Side-chain replacements in a minibinder against a Corynebacterium tail assembly chaperone

The target was a tail assembly chaperone from Corynebacterium, possibly one domain of it: MSAPSYDTIRAARAARLATDPFDPHKHSLMSHTPDGLPGGFLTLPDLGEAQMLAMREGMDLLCRLHDDDLVEEWIGDILTLAQDPETVGLLMVNVIRGIAPVLAARMGTDTHEHARELYRGFAFDAWMKNFNEKEAA

The starting minibinder was: VLSSSTIYLIFFALFFDDDDPKDDAEEFEKQFEEAEVEFYQKFREAWDEYHSGGGDSKSKPKFIRRIRELIMRYYDQIVDALLKFMDRRLH

Predicted starting complex, target first:
């Protein structure tokens, strides 16, 4: 099977987010951070959902790193997904943290066309797979 | 929930011999933390600049390009830190 196109990956992302929307304010945190800030109360996403999103967005970014326009599209998509600087920044940092081992193993630094096709497959699979949901036969 | 430090310790245990890793791992963690702090600082500056200008559609492409530059710099710093750590372990 040929590798998915970027349009196919975009459609997979849209379908996943329509089914599992990301809510950056799903939980209220009522904690006092003794040294953090006197601001006290924050909302935050579900941490498991945020980690899964960061993995999927990281696989999506991997197939774009060779092309500045594709990376900028990805950034625009992240900005649409979350509207505050703390959530956007944290998500981007967790994306980079999550793909660093792949980059160290050369998978993310290989500029050959075969590697780009492989990365598009990873991005598509990351958006399409739902490990917590059984597929009906 | 796993912390950032725990994730990288697991990563390094999977990829590297632990014969004498402690000082090398601390140096990598320091380099990574410094790059992360720089990214957060510069990202917030870019965010504030864009939104102080009203966040309009004419300024958005420049803002996104600036974020791309920050991401690629952060990526380069992390890759450089990883390559230095790997080179020391192999030599």
């Amino acid at each position: 099977m040929s590798a998915p196109s970027y349009d196919t990956i975009r459609a997979a992302r849209a379908a996943r987010l329509a089914t599992d929307p990301f809510d950056p304010h799903k939980h209220s945190l009522m904690s006092h951070t003794p040294d953090g800030l006197p601001g006290g109360f924050l909302t935050l996403p579900d941490l498991g959902e945020a980690q899964m999103l960061a993995m999927r967005e990281g696989m999506d970014l991997l197939c774009r790193l060779h092309d500045d326009d594709l990376v900028e599209e990805w950034i625009g998509d992240i900005l649409t997904l979350a509207q505050d600087p703390e959530t956007v920044g944290l998500l981007m940092v967790n994306v980079i943290r999550g793909i660093a081992p792949v980059l160290a193993a050369r998978m993310g630094t290989d500029t050959h066309e075969h590697a780009r096709e492989l990365y598009r497959g990873f991005a598509f699979d990351a958006w399409m797979k739902n490990f917590n949901e059984k597929e009906a036969a | 929930v796993l912390s950032s430090s725990t994730i990288y310790l697991i990563f390094f245990a999977l990829f590297f011999d632990d014969d004498d890793p402690k000082d090398d791992a601390e140096e990598f963690e320091k380099q990574f933390e410094e790059a992360e702090v720089e990214f957060y600082q510069k990202f917030r500056e870019a965010w504030d600049e864009y939104h102080s200008g009203g966040g309009d559609s004419k300024s958005k492409p420049k803002f996104i390009r600036r974020i791309r530059e920050l991401i690629m710099r952060y990526y380069d710093q992390i890759v450089d830190a990883l390559l230095k750590f790997m080179d020391r372990r192999l030599h």

Every structure and every statement about binding here comes from computational prediction, with nothing measured.

1. The first round tried R44M/F63L. The binder's R44 lay against target P85 and formed a salt bridge with E86, while its F63 rested on target L79. The pair was predicted to weaken binding. Methionine kept P85 but could not pair with E86, and the smaller leucine only grazed L79; either loss may have mattered.

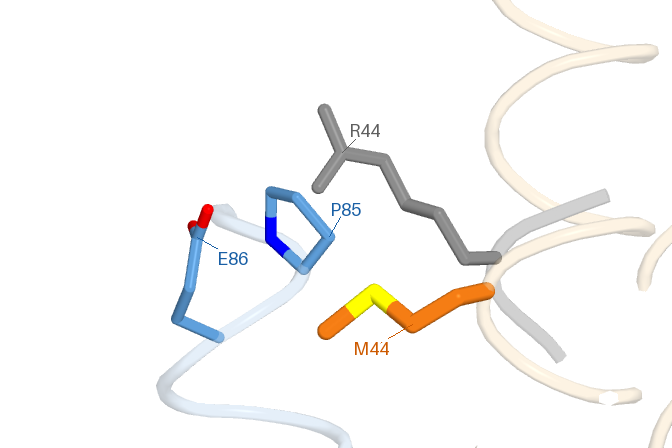
R44M beside target P85 and E86, with the old side chain gray, the new one orange and target residues blue. These views use one predicted model apiece and draw its polar contacts as dashes; the text counts only contacts that most of the models share.

2. R44M/E69N again replaced the arginine paired with target E86, along with a binder glutamate that had no steady target contact. The calculation strongly disfavored it and found no reliable pose. The steeper fall than in round 1 hints that E69N added harm, though the contacts do not explain how.

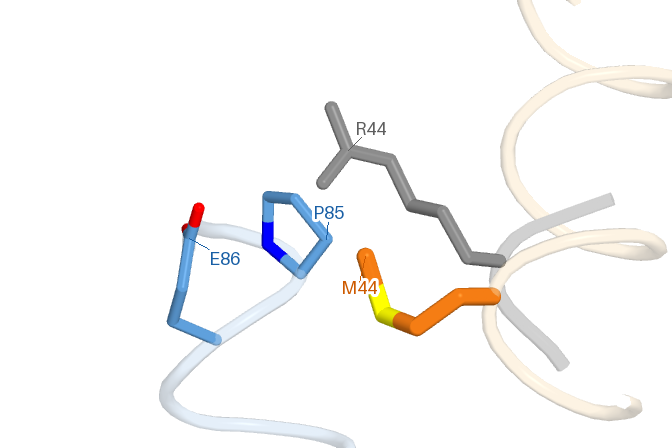
R44M with target P85 and E86.

3. Next came F32Y/R68I. Binder F32 touched target R97, and binder R68 lay across target D68, V71, E72 and I75, forming salt bridges with the acids. The result was a large predicted loss, with no convincing complex. Isoleucine cannot pair with that acidic patch, a plausible cause, although F32Y may have contributed.

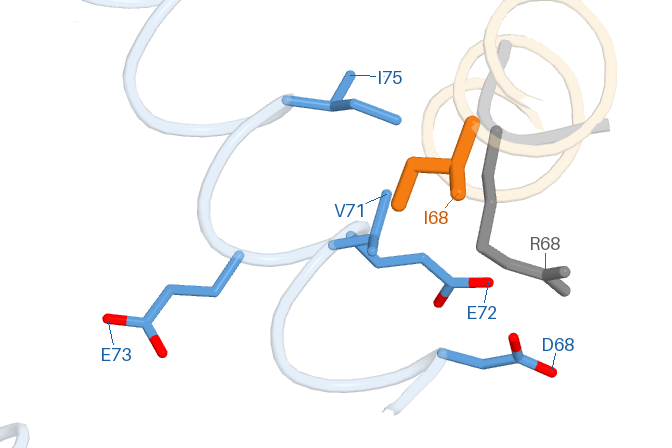
R68I, laid onto the earlier pose, with target D68, V71, E72, E73 and I75.

4. F11D/I67K/L82G altered hydrophobic binder residues: F11 on target P101, I67 on I75, L79 and M92, and L82 on A100 and A104. This variant was predicted to bind far more weakly and could not be placed with confidence. Charges facing nonpolar surfaces and a glycine within a helix could each be responsible.

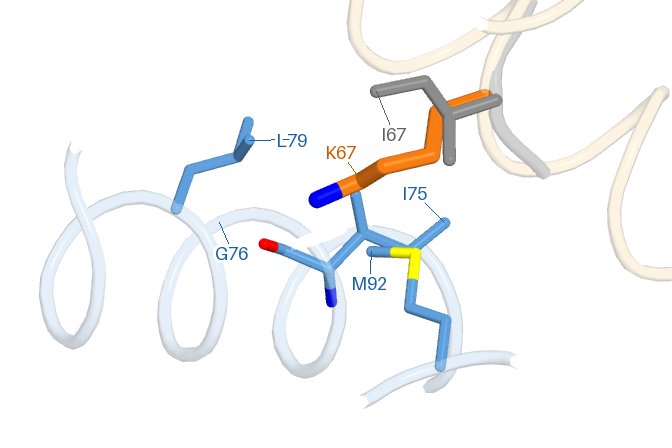
I67K, laid onto the earlier pose, with target I75, G76, L79 and M92.

5. In Y8F/Y74W, the binder's Y8 had only brushed target R97 and A100, while its Y74 sat on V93 and I96. Predicted binding was essentially unchanged, so the starting sequence remained the working design. The pose shifted, with F8 reaching target G98 and P101 and the tryptophan I96 and I99. Lost contacts elsewhere, notably with target V93, may have offset these additions.

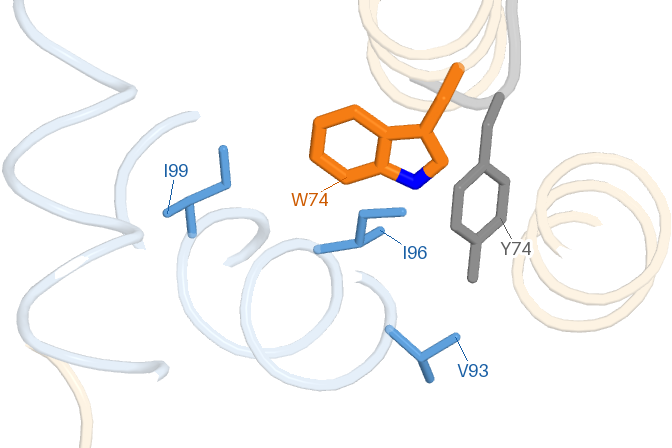
Y74W with target V93, I96 and I99.

6. E36S/F43I changed the binder's second helix, where E36 touched target V93 and paired with R97, and F43 covered P85, V88 and G89. The calculation heavily disfavored the combination. The pose moved, serine lost the salt bridge, and isoleucine no longer reached G89. A flat ring probably suits the shallow surface over a glycine, but the two effects cannot be separated.

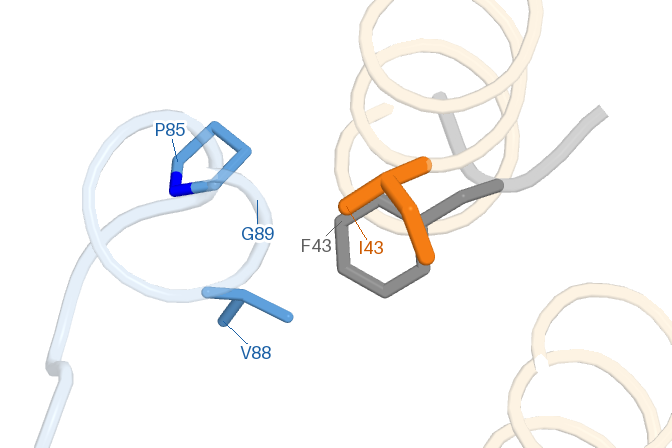
F43I with target P85, V88 and G89.

7. F43Y/W47F kept both positions aromatic. Binder F43 lay on target P85, V88 and G89, and W47 spanned Q83, D84, P85 and V88. Even so, binding was predicted to weaken sharply, and no dependable pose emerged. The added hydroxyl may have lacked room, or the smaller ring at 47 may have covered too little.

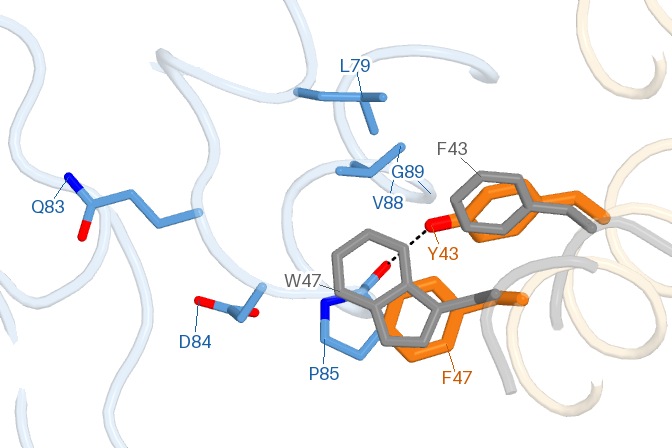
F43Y/W47F with target L79, Q83, D84, P85, V88 and G89.

8. F39Y/R68K/Y74E involved binder F39 on target M92 and V93, R68 at the acidic patch, and Y74 on V93 and I96. A large predicted loss followed, leaving the pose uncertain. Lysine preserved the charge at 68, but the other replacements brought polar groups to hydrophobic surfaces, so lysine cannot be judged alone.

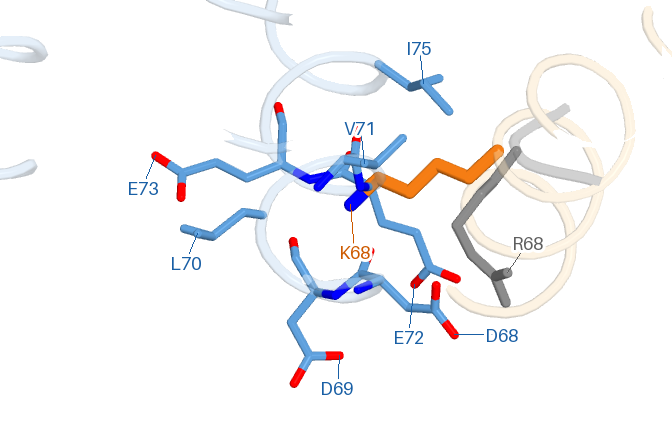
R68K, laid onto the earlier pose, with target D68, D69, L70, V71, E72, E73 and I75.

9. F11M/R65L replaced the binder's ring on target P101 and an arginine that just grazed target E72. The pair was predicted to bind much more weakly, with no trustworthy pose. Losing a ring against proline, or a positive charge near an acid, might matter, but such sparse contacts hardly explain the drop.

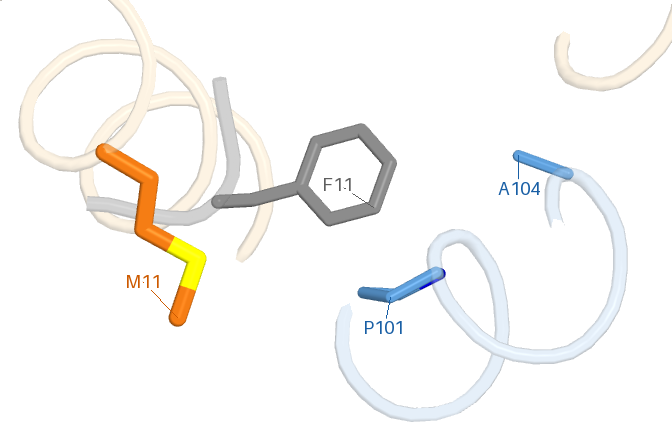
F11M, laid onto the earlier pose, with target P101 and A104.

10. M72Y/Y74W/L82Y enlarged side chains along the binder's third helix. M72 had touched target L65, Y74 had touched V93 and I96, and L82 had touched A100 and A104. The set was predicted to strengthen binding and became the working design. Y72 hydrogen-bonded to target D68 and met V71, the tryptophan spread over I96, I99, A100 and L103, and Y82 reached A104 and M107. Broader packing and the hydrogen bond probably helped, although Y74W had brought no gain alongside Y8F.

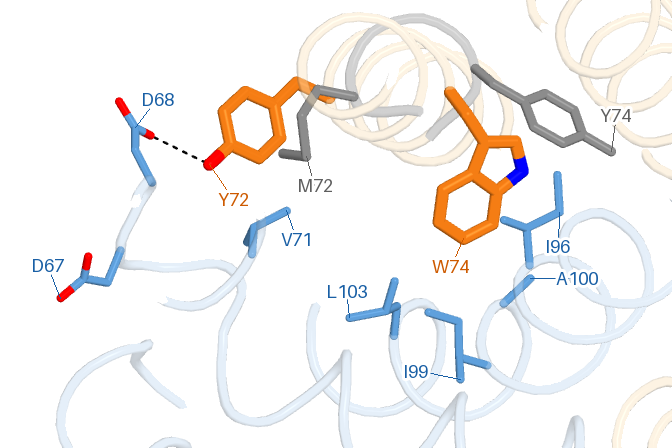
Y74W and M72Y with target D67, D68, V71, I96, I99, A100 and L103.

11. F43Y/R68Y revisited binder F43, on target P85, V88 and G89, and binder R68, still paired with target D68 and E72. The calculation disfavored it by a wide margin and settled on no reliable pose. Tyrosine cannot make those salt bridges, and F43Y had also figured in the loss of round 7, so both were suspects.

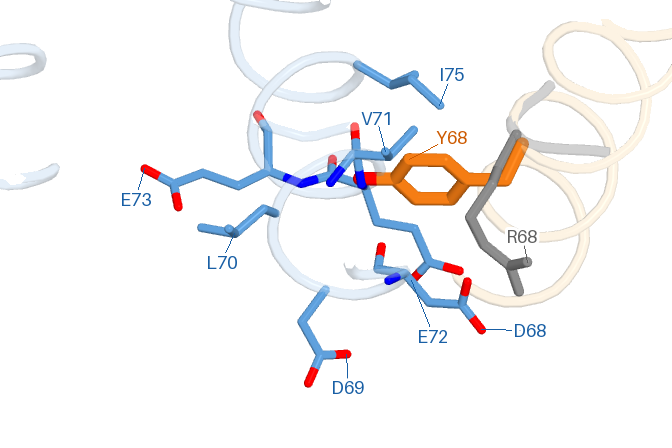
R68Y, laid onto the earlier pose, with target D68, D69, L70, V71, E72, E73 and I75.

12. Then came F11V/F39L/I67L. In the working design, F11 touched target A104 and A105, F39 touched M92 and I96, and I67 touched I75. The predicted loss was large. Valine met P101 instead of the alanines, L39 lost M92, and L67 kept I75. Hydrophobicity alone seemed insufficient, perhaps because the rings' size and shape mattered.

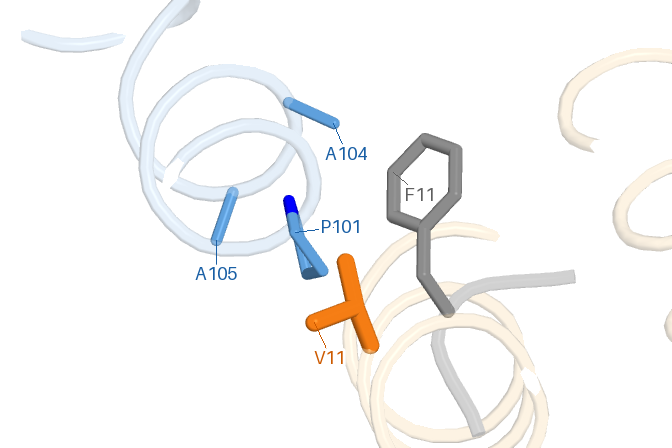
F11V with target P101, A104 and A105.

13. F11N/F32M/F39T removed the binder's rings from target A104 and A105, from R97 and A100, and from M92 and I96, respectively. Binding was predicted to weaken greatly. The new side chains only skimmed the target, the pose shifted, and binder F43 and W47 lost some contacts too. The removed rings may together have held the helices in place.

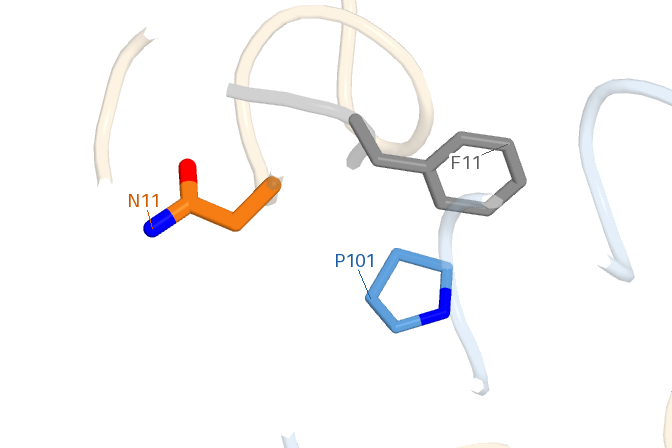
F11N beside target P101, with the old binder laid onto the new pose.

14. Y75E/L83K introduced charges in the binder's third helix. Y75 had rested on target L65 and L103, while L83 had no steady partner. This variant was predicted to bind more tightly and was carried forward as the working design. E75 touched and hydrogen-bonded to target H66 and formed a salt bridge with R106; K83 merely brushed M107. The glutamate's polar partners offer the likelier explanation, though it was never tested alone.

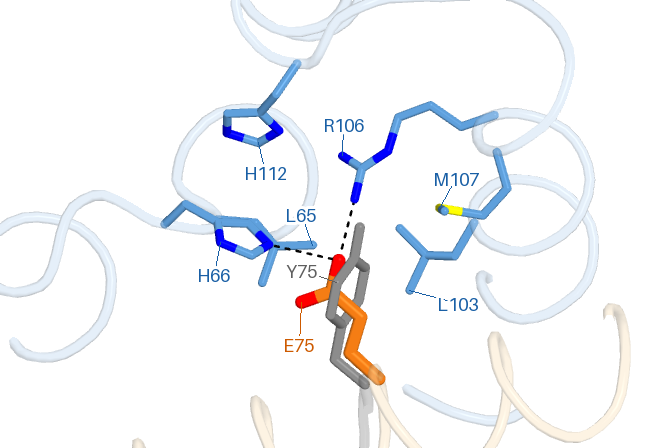
Y75E with target L65, H66, L103, R106, M107 and H112.

15. In S3N/F63V/W74V, binder S3 had no steady contact, F63 lay on target L79, and the binder's W74 covered I96, I99, A100 and L103. The calculation strongly disfavored the change. N3 grazed target Q51, V63 lost contact, and V74 kept only I96. Valine was probably too short to fill either hydrophobic site.

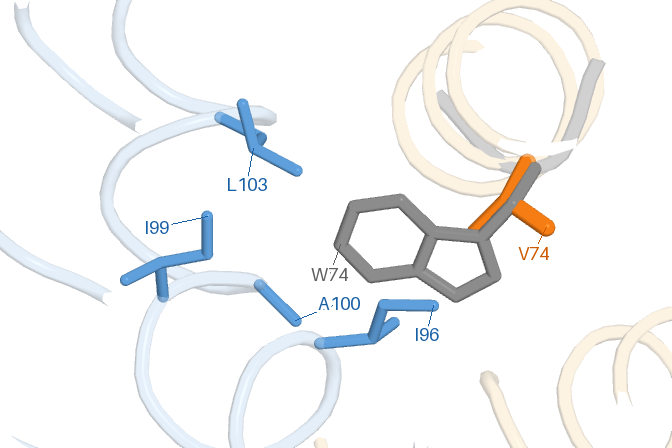
W74V with target I96, I99, A100 and L103.

16. Y8F/V79L changed binder Y8, now without a steady target contact, and binder V79, which touched target M107. The calculation showed no clear preference, and the working design stayed. F8 found no partner either, while the leucine traded M107 for L103, apparently an even exchange.

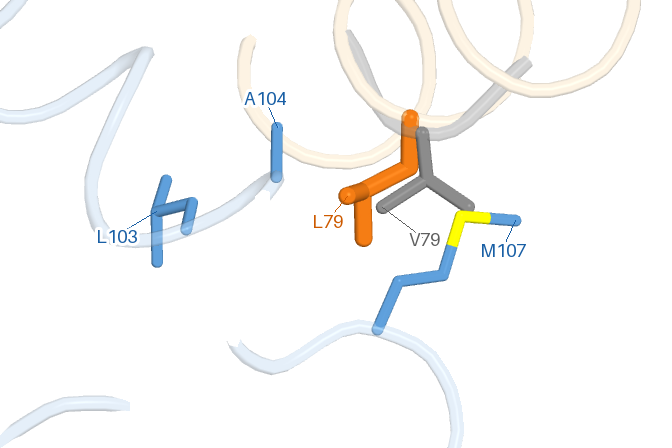
V79L with target L103, A104 and M107.

17. S4P/V79L combined the same replacement of the valine on target M107 with a change at binder S4, which lightly touched R97. Predicted binding again held about level, and neither replacement was kept. Proline rested on R97 and leucine again met L103, suggesting some tolerance at both positions.

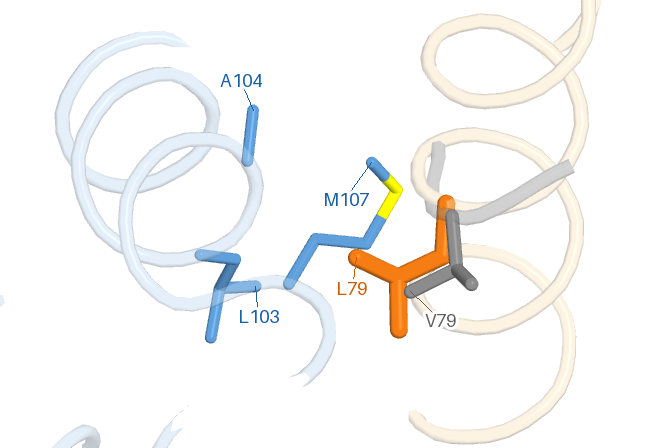
V79L, from the S4P/V79L variant, with target L103, A104 and M107.

The best design was that of round 14, carrying M72Y/Y74W/Y75E/L82Y/L83K. It was predicted to bind more tightly than the start, with a confidently modelled interface: VLSSSTIYLIFFALFFDDDDPKDDAEEFEKQFEEAEVEFYQKFREAWDEYHSGGGDSKSKPKFIRRIRELIYRWEDQIVDAYKKFMDRRLH

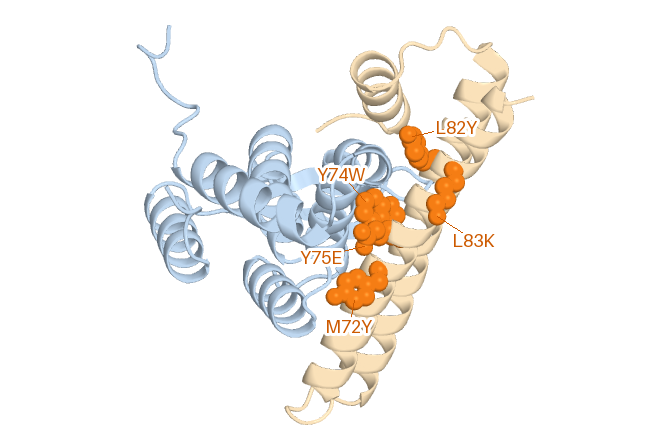
The final complex, with the target pale blue, the binder pale orange and side chains differing from the start as orange spheres.

Because replacements always came in groups, preferences at single positions remain inferences. For this target, the predictions favor broad hydrophobic packing with matched charges around it. They favor binder phenylalanines at 11, 32, 39, 43 and 63, facing target P101, A100, M92, G89 and L79, respectively, and tryptophan at 47 over target P85 and V88. Binder isoleucines at 64, 67 and 71 surround target I75, while large aromatics at 74 and 82 cover the target's surface from I96 to M107.

Among polar contacts, the predictions favor binder E36 with target R97, R44 with target E86, R68 with target D68 and E72, Y72 with target D68, and E75 with target H66 and R106. Binder positions 4, 8 and 79 appear more forgiving. The calculations argue against shrinking the aromatic side chains, adding hydroxyls or charges within the hydrophobic contact area, and giving up the salt bridges.